Biochemist: What surface does the binder cover on our target, a GAF domain-containing protein from Euteleostomi?

Structural biologist: A patch of strands, loops and short helices, with nonpolar side chains in the middle and charged groups and exposed backbone around them. The structures and binding effects, however believable, are computed rather than measured.

Biochemist: The target sequence is MRYQMEKTLHKVLQRIALLIQADRCSYFVFRSRNGVPELSTVLFDVTHNSPFDKNLVNPNVEIVYPTDMGIVGYTVHSKKPQTVADVKKDSHFSDFVDKQTKYTTKCMLTAPVMNGKEPIGVIAALNKQGASEFSKSDVDVSVFNILHM

The starting design, an 85-residue minibinder, is MTEEEERERDDRIFERMKRQVEEWRRLGEENGDEDLIHRVKVISNFASFAKSPNYSLETRRRIKRRLARFMRDARRVVEELKRRR

Here is the predicted structure of the unmutated complex.
């Protein structure tokens, strides 16, 4: 079935967005090409109600970059969830994606998606509705939903 | 040179790299070379990420070194395409 993995991830992102009250969630795939590990946007701007067709990124417009960039890149290397209360103070944050999408990220929660001990991607939640940062409970909810997808 | 002036110089360097690889993107598109098109996309995005005000000068220096390698690799692909003509 075409896009079976992406459709499963989309449902997980919608559930996470609802449960932790994230403004939006995205999924980045980890891959190697030409001997270089990279991250690429696969699902973008997922909300509780957003349709899969809208959130699936066309490869022609994907954002591809090396894994040592951004909070998402740091999450891949650490293999652990991250919360960033203020991205303007985080040494890994780059506003490149925000500028491309005309969106302002203030706080983030990221969590690696693992296949065994190896990362295969990263889920990112952007901006907590009604609060200035994501909580430890939000991390636990996100990790639980990733593990049981 | 102040830290701000050095960052502005570095940002200009990154923008020059992005402009240079845009010619290579067109060459890749004209020849159906998906590998070259991808390499250009990565360089352009990497150079844009590097302009983050959150990055230290040491981080920017590391990024410049890595970008130089990506540029050299892409240039070899470009040179091979031109020789086929």
């Amino acid at each position: 079935m075409r896009y079976q993995m992406e459709k499963t991830l989309h449902k997980v992102l919608q559930r996470i967005a609802l449960l932790i009250q994230a403004d939006r969630c995205s999924y980045f795939v980890f891959r190697s090409r030409n001997g270089v590990p990279e991250l690429s946007t696969v699902l973008f701007d997922v909300t509780h109600n957003s349709p899969f067709d809208k959130n699936l990124v066309n490869p022609n417009v994907e954002i591809v970059y090396p894994t040592d960039m951004g909070i998402v890149g740091y999450t891949v290397h650490s293999k652990k969830p991250q919360t960033v209360a203020d991205v303007k103070k985080d040494s890994h944050f780059s506003d490149f994606v925000d500028k491309q999408t005309k969106y302002t990220t203030k706080c983030m929660l990221t969590a690696p998606v693992m296949n065994g001990k190896e990362p295969i991607g990263v889920i990112a939640a952007l901006n907590k509705q009604g609060a200035s940062e994501f909580s430890k409970s939000d991390v636990d909810v996100s990790v639980f939903n990733i593990l049981h997808m | 040179m102040t830290e701000e002036e050095e960052r502005e110089r570095d940002d200009r360097i990154f923008e020059r790299m992005k402009r240079q690889v845009e010619e290579w993107r067109r060459l890749g598109e004209e020849n159906g070379d998906e590998d070259l098109i991808h390499r250009v996309k990565v360089i352009s995005n990497f150079a844009s990420f590097a302009k983050s005000p959150n990055y230290s000068l040491e981080t920017r220096r590391r990024i410049k070194r890595r970008l130089a390698r990506f540029m050299r690799d892409a240039r070899r692909v470009v040179e091979e395409l031109k020789r086929r003509r």

The first step is Arg66→Leu/Asp73→Ala, in the binder's third helix. What do those residues touch?

Structural biologist: Arg66 forms a salt bridge with target Asp68, while Asp73 has no steady partner. Predicted affinity falls sharply. Neither new side chain holds a contact, and the second helix rearranges around target Val64. Losing the bridge may contribute, but the substitutions come together.

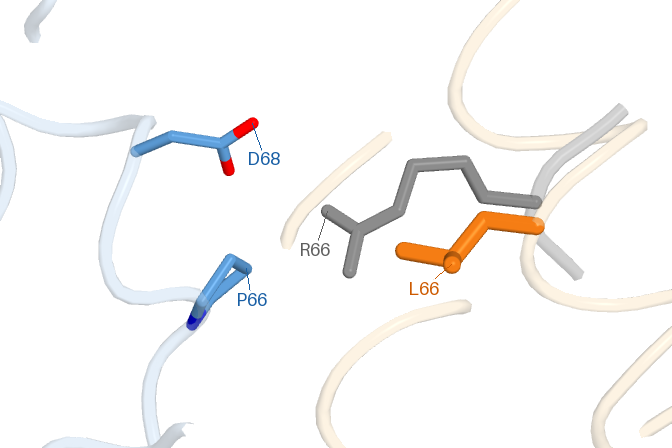
Arg66→Leu near target Pro66 and Asp68, with the old side chain gray, the new one orange and target residues blue. These views use one predicted model apiece and draw its polar contacts as dashes; the description keeps to bonds found in a majority of the models.

Biochemist: What about Phe49→Trp/Tyr55→Trp?

Structural biologist: Phe49, in the second helix, lies against target Tyr65, Met69, Ser94 and Phe96. Tyr55, in the following loop, touches Met69, Ser91 and His92 and hydrogen-bonds to the Gly70 and His92 backbone. The pair is predicted to impair binding. Trp49 reaches further, but the backbone bond to Ser94 disappears, as do Tyr55's hydrogen bonds. Larger rings seem to sacrifice polar fit.

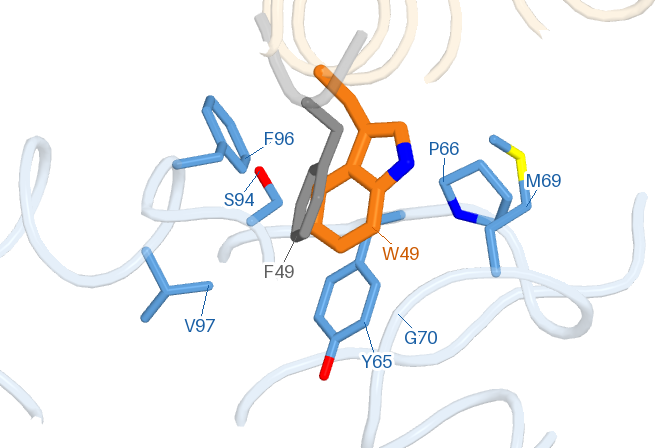
Phe49→Trp among target Tyr65, Met69, Ser94 and Phe96.

Biochemist: And Asp35→Asn/Arg66→Glu?

Structural biologist: Asp35, in the second helix, hydrogen-bonds to target Asn34, and Arg66 pairs with Asp68. Predicted affinity falls steeply, and no reliable pose emerges. Glutamate could repel Asp68, though that remains an inference.

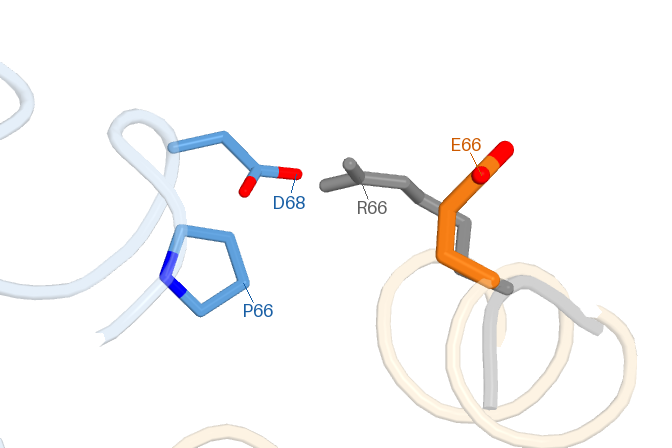
Arg66→Glu overlaid on the earlier pose, near target Pro66 and Asp68.

Biochemist: How does Arg39→Gln/Arg66→Pro fare?

Structural biologist: Arg39, in the second helix, rests against target Asn34, and Arg66 supplies its salt bridge. This step is predicted to impair binding severely, leaving the placement uncertain. Proline lacks the amide hydrogen a helix needs, so it may distort the third helix.

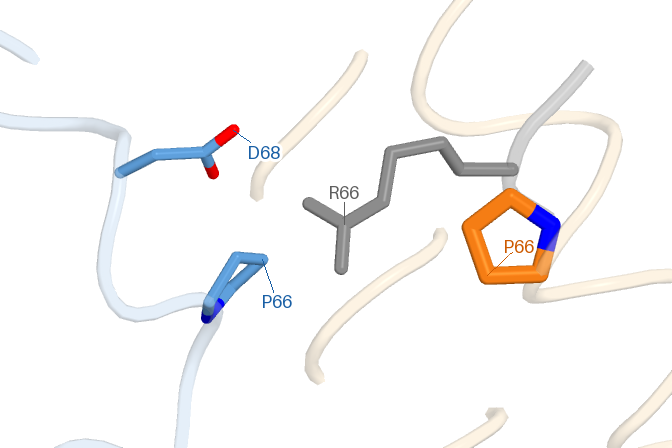
Arg66→Pro beside target Pro66 and Asp68.

Biochemist: What happens with Phe46→Gly/Asn54→Asp?

Structural biologist: Phe46, in the second helix, covers target Pro66 and Met69. Asn54, in the loop, hydrogen-bonds to the backbone of Val87 and Asp90. There is a large fall in predicted affinity. Both replacements only graze the target. Glycine may loosen the helix, and aspartate cannot donate hydrogen bonds as asparagine does.

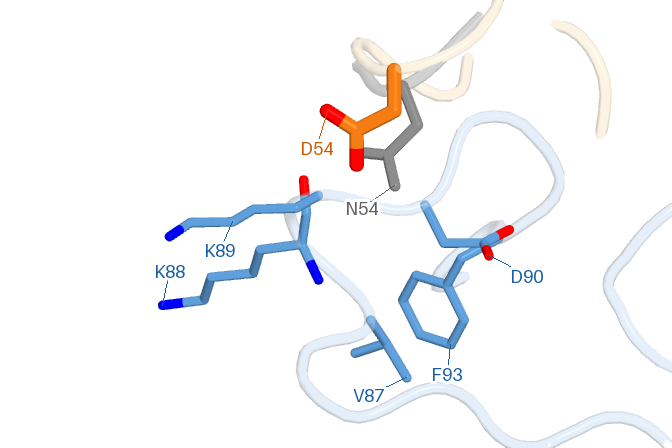
Asn54→Asp near target Val87, Lys88 and Asp90.

Biochemist: Take Asn45→Arg/Tyr55→Asp.

Structural biologist: Asn45, in the second helix, bonds to the backbone of target Val64 and touches Phe96, while Tyr55 sits against the His92 loop. Predicted affinity falls a long way, with no trustworthy pose. Arginine may be too long for that backbone bond, and aspartate has no ring to pack.

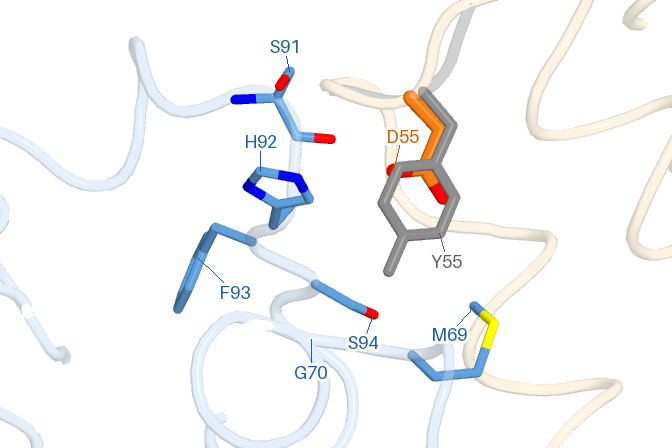
Tyr55→Asp overlaid on the earlier pose, near target Met69, Gly70 and His92.

Biochemist: What does Asp35→Tyr/Val42→Leu do?

Structural biologist: Asp35 bonds to target Asn34, and Val42, further along the helix, nestles against Val64 and Pro66. Together they are predicted to impair binding greatly. The binder finds no convincing position. Either larger side chain might crowd the interface.

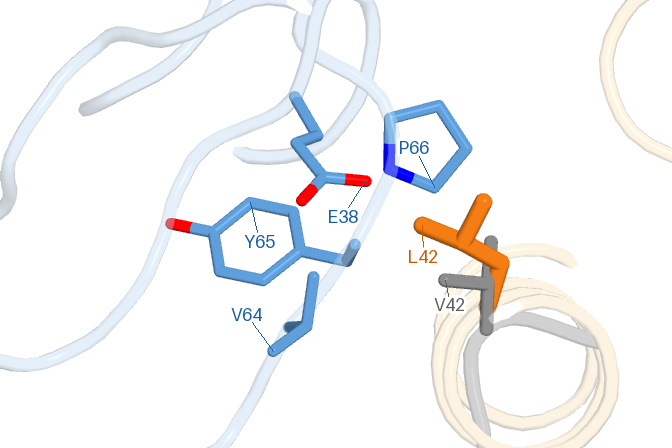
Val42→Leu overlaid on the earlier pose, near target Val64 and Pro66.

Biochemist: And Arg39→Met/Arg62→Tyr?

Structural biologist: Arg39 leans on target Asn34, and Arg62, in the third helix, forms a salt bridge with Asp68. Predicted affinity falls heavily, and the pose is unresolved. Removing positive charge near Asp68 is one possible cause, although the final word would need a single substitution.

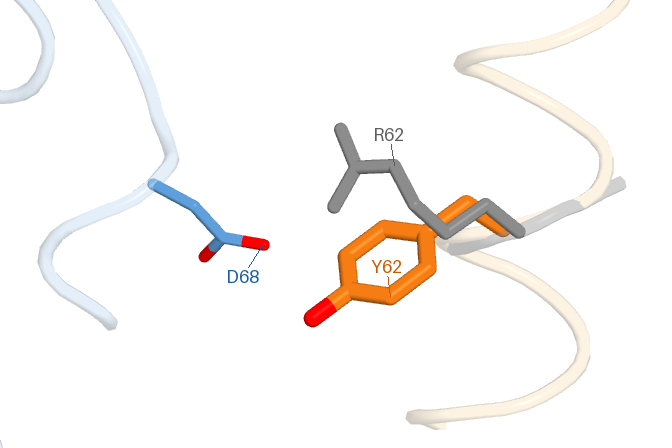
Arg62→Tyr overlaid on the earlier pose, beside target Asp68.

Biochemist: What about Lys41→Glu/Tyr55→Arg?

Structural biologist: Lys41, in the second helix, pairs with target Glu62, bonds to the Pro59 backbone and touches Val64. Tyr55 holds the Gly70 and His92 backbone. The combination is predicted to impair binding badly, without a dependable pose. Glu41 would face a like charge, and flexible arginine is probably a poor stand-in for the ring.

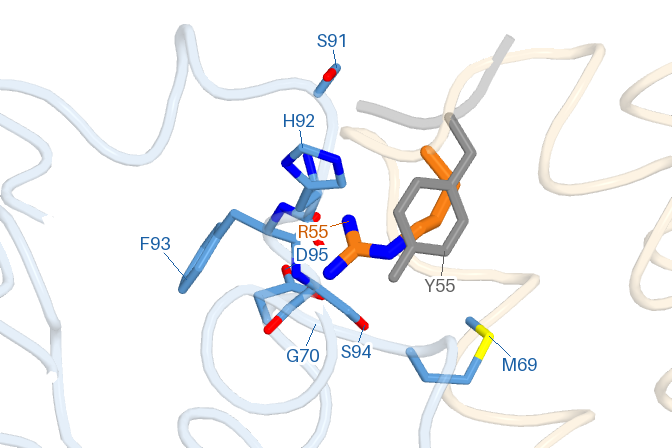
Tyr55→Arg overlaid on the earlier pose, near target Gly70, His92 and Ser94.

Biochemist: And Lys41→Arg/Tyr55→Glu, at the same positions?

Structural biologist: The same Glu62 bridge and His92 loop contacts are involved. Predicted affinity falls sharply. The binder shifts, and Arg41 bonds to the backbone of target Pro59 and Asn60 but makes no salt bridge. Glu55 merely brushes Ser94, suggesting that the loop has lost an anchor.

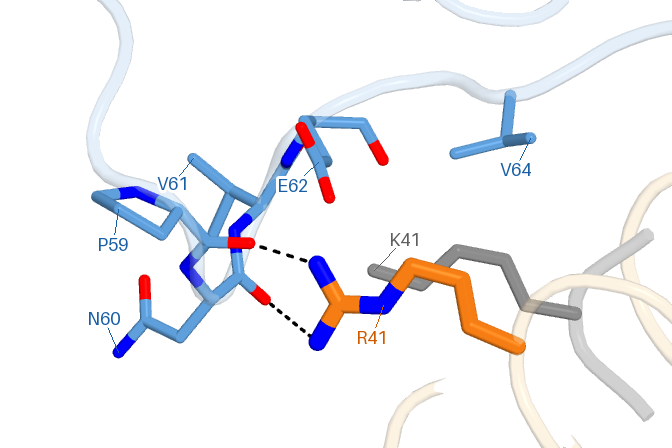
Lys41→Arg near target Pro59, Asn60, Glu62 and Val64.

Biochemist: How about Tyr55→Phe/Arg66→Met?

Structural biologist: Tyr55 provides packing and backbone hydrogen bonds, and Arg66 bridges to target Asp68. The fall in predicted affinity is large. Phe55 touches His92 and Ser94 without those bonds, and Met66 hardly reaches Pro66 or Met69. The hydroxyl probably matters, though this pair doesn't isolate it.

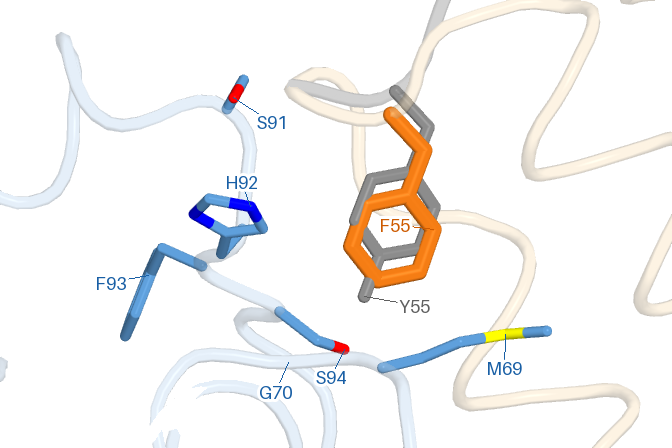
Tyr55→Phe near target Gly70, His92 and Ser94.

Biochemist: What comes of Ser48→Gly/Thr59→Lys?

Structural biologist: Ser48, in the second helix, touches target Phe96, while Thr59, in the third, has no regular contact. Predicted affinity rises, and the design carrying both becomes the current lead. The new residues make only glancing contacts, though binder Phe49 now reaches Val97. Glycine may make room, and lysine brings positive charge near Asp68, but the contacts don't settle the cause.

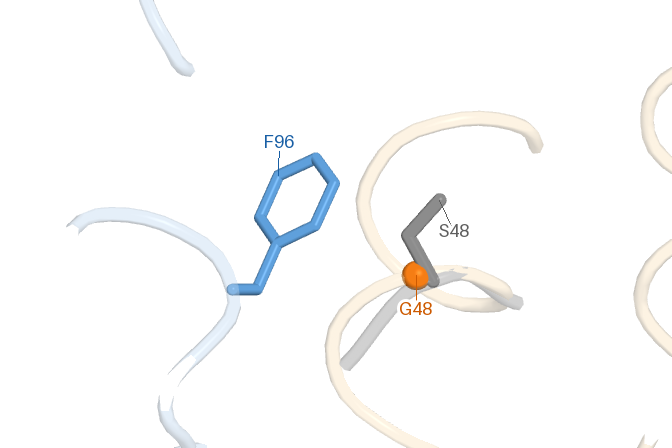
Ser48→Gly beside target Phe96.

Biochemist: On that lead, what does Ser52→Glu/Tyr55→His do?

Structural biologist: Ser52, in the loop, bonds to the backbone of target Phe93 and touches Ser94. Tyr55 retains its backbone bonds and lies against Ser91, His92 and Phe93. This step is predicted to impair binding greatly. The pose moves, His55 has no lasting contact, and Glu52 meets Phe96 but sits near Asp95, which probably repels it.

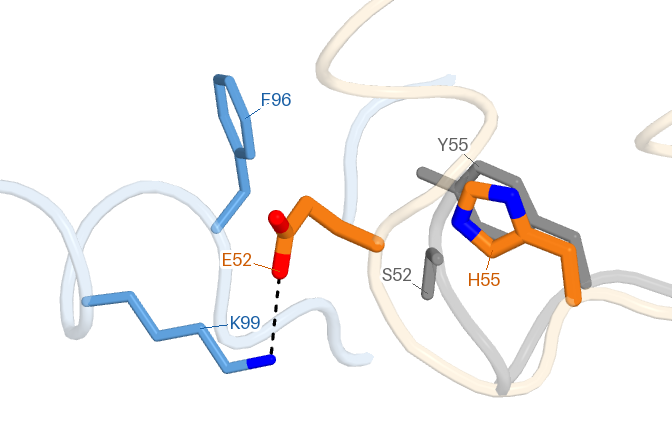
Ser52→Glu/Tyr55→His near target Phe96 and Lys99, with the old binder overlaid on the new pose.

Biochemist: And Ser52→Asn/Phe70→Met?

Structural biologist: Ser52 holds the Phe93 backbone, and Phe70, in the third helix, rests on target Val36 and Pro66. Predicted affinity falls. Asn52 bonds to Asp95 instead, Met70 has no steady partner, and binder Phe49 loses its bond to Ser94. The new hydrogen bond apparently cannot make up for those losses.

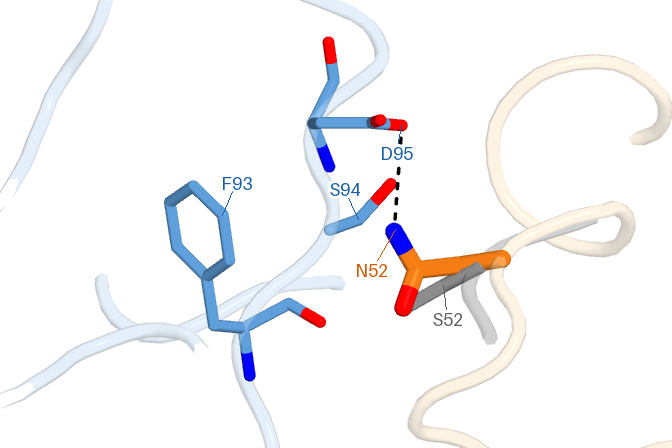
Ser52→Asn near target Phe93, Ser94 and Asp95.

Biochemist: What about Phe46→Ala/Arg66→Leu?

Structural biologist: Phe46 covers target Pro66 and Met69, and Arg66 pairs with Asp68. The step is predicted to improve binding, so both substitutions join the current lead. Ala46 still touches Pro66, and Leu66 packs against Pro66 and Asp68. Binder Lys59 now bonds to the Asp68 backbone, and Arg39 to Asn34. Leu66 appeared earlier in a much poorer design, so context matters. Perhaps the smaller residue at 46 lets it settle, or Lys59 compensates for the lost charge.

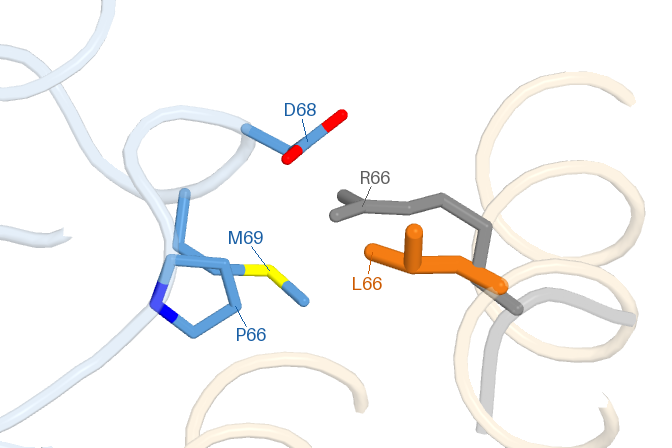
Arg66→Leu near target Pro66, Asp68 and Met69.

Biochemist: And Gly48→Ala/Phe49→Tyr?

Structural biologist: Gly48 skims target Ser94 and Phe96, while Phe49 sits among Tyr65, Met69, Ser94, Phe96 and Val97. Predicted affinity falls relative to the current lead. Ala48 touches Phe96, and Tyr49 keeps the backbone bond to Ser94 but loses Val97. Added bulk at either position may keep the ring from seating fully.

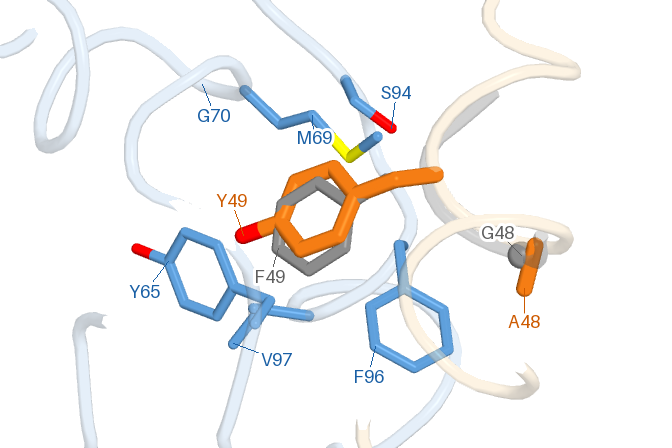
Gly48→Ala/Phe49→Tyr near target Tyr65, Met69, Phe96 and Val97.

Biochemist: Which design is best overall?

Structural biologist: The one carrying Phe46→Ala/Ser48→Gly/Thr59→Lys/Arg66→Leu. Its predicted affinity is far above the start's, and its interface is modelled with confidence.

Its sequence is MTEEEERERDDRIFERMKRQVEEWRRLGEENGDEDLIHRVKVISNAAGFAKSPNYSLEKRRRIKRLLARFMRDARRVVEELKRRR

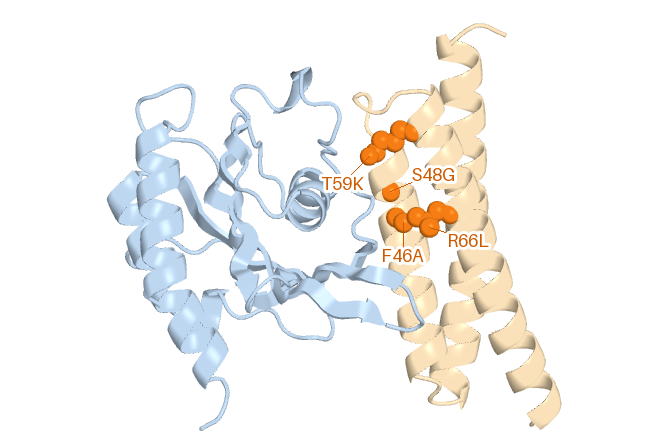
The final complex, with the target pale blue, the binder pale orange and side chains that differ from the start as orange spheres.

Biochemist: So what does this target want from a binder?

Structural biologist: Every substitution comes paired, so individual preferences are inferred. The predictions favor a closely fitted nonpolar center: binder Phe49 against target Tyr65, Met69, Phe96 and Val97, Ile63 on Met69, and Val42, Leu66 and Phe70 around Pro66. Small residues suit positions 46 and 48, with alanine and glycine respectively, and Leu66 is favored only in the setting that includes Ala46 and Lys59.

Around that center, they favor hydrogen bonds to the target's backbone from binder Asn45, Ser52, Asn54, Lys59 and Tyr55, where every replacement comes in a poorer design. Lys41 should face target Glu62, with polar Asp35, His38 and Arg39 meeting the edge around Arg33 and Asn34. They disfavor acidic side chains near target Glu62, Asp68 or Asp95, proline within the third helix, and extra bulk at binder positions 42, 48 and 49.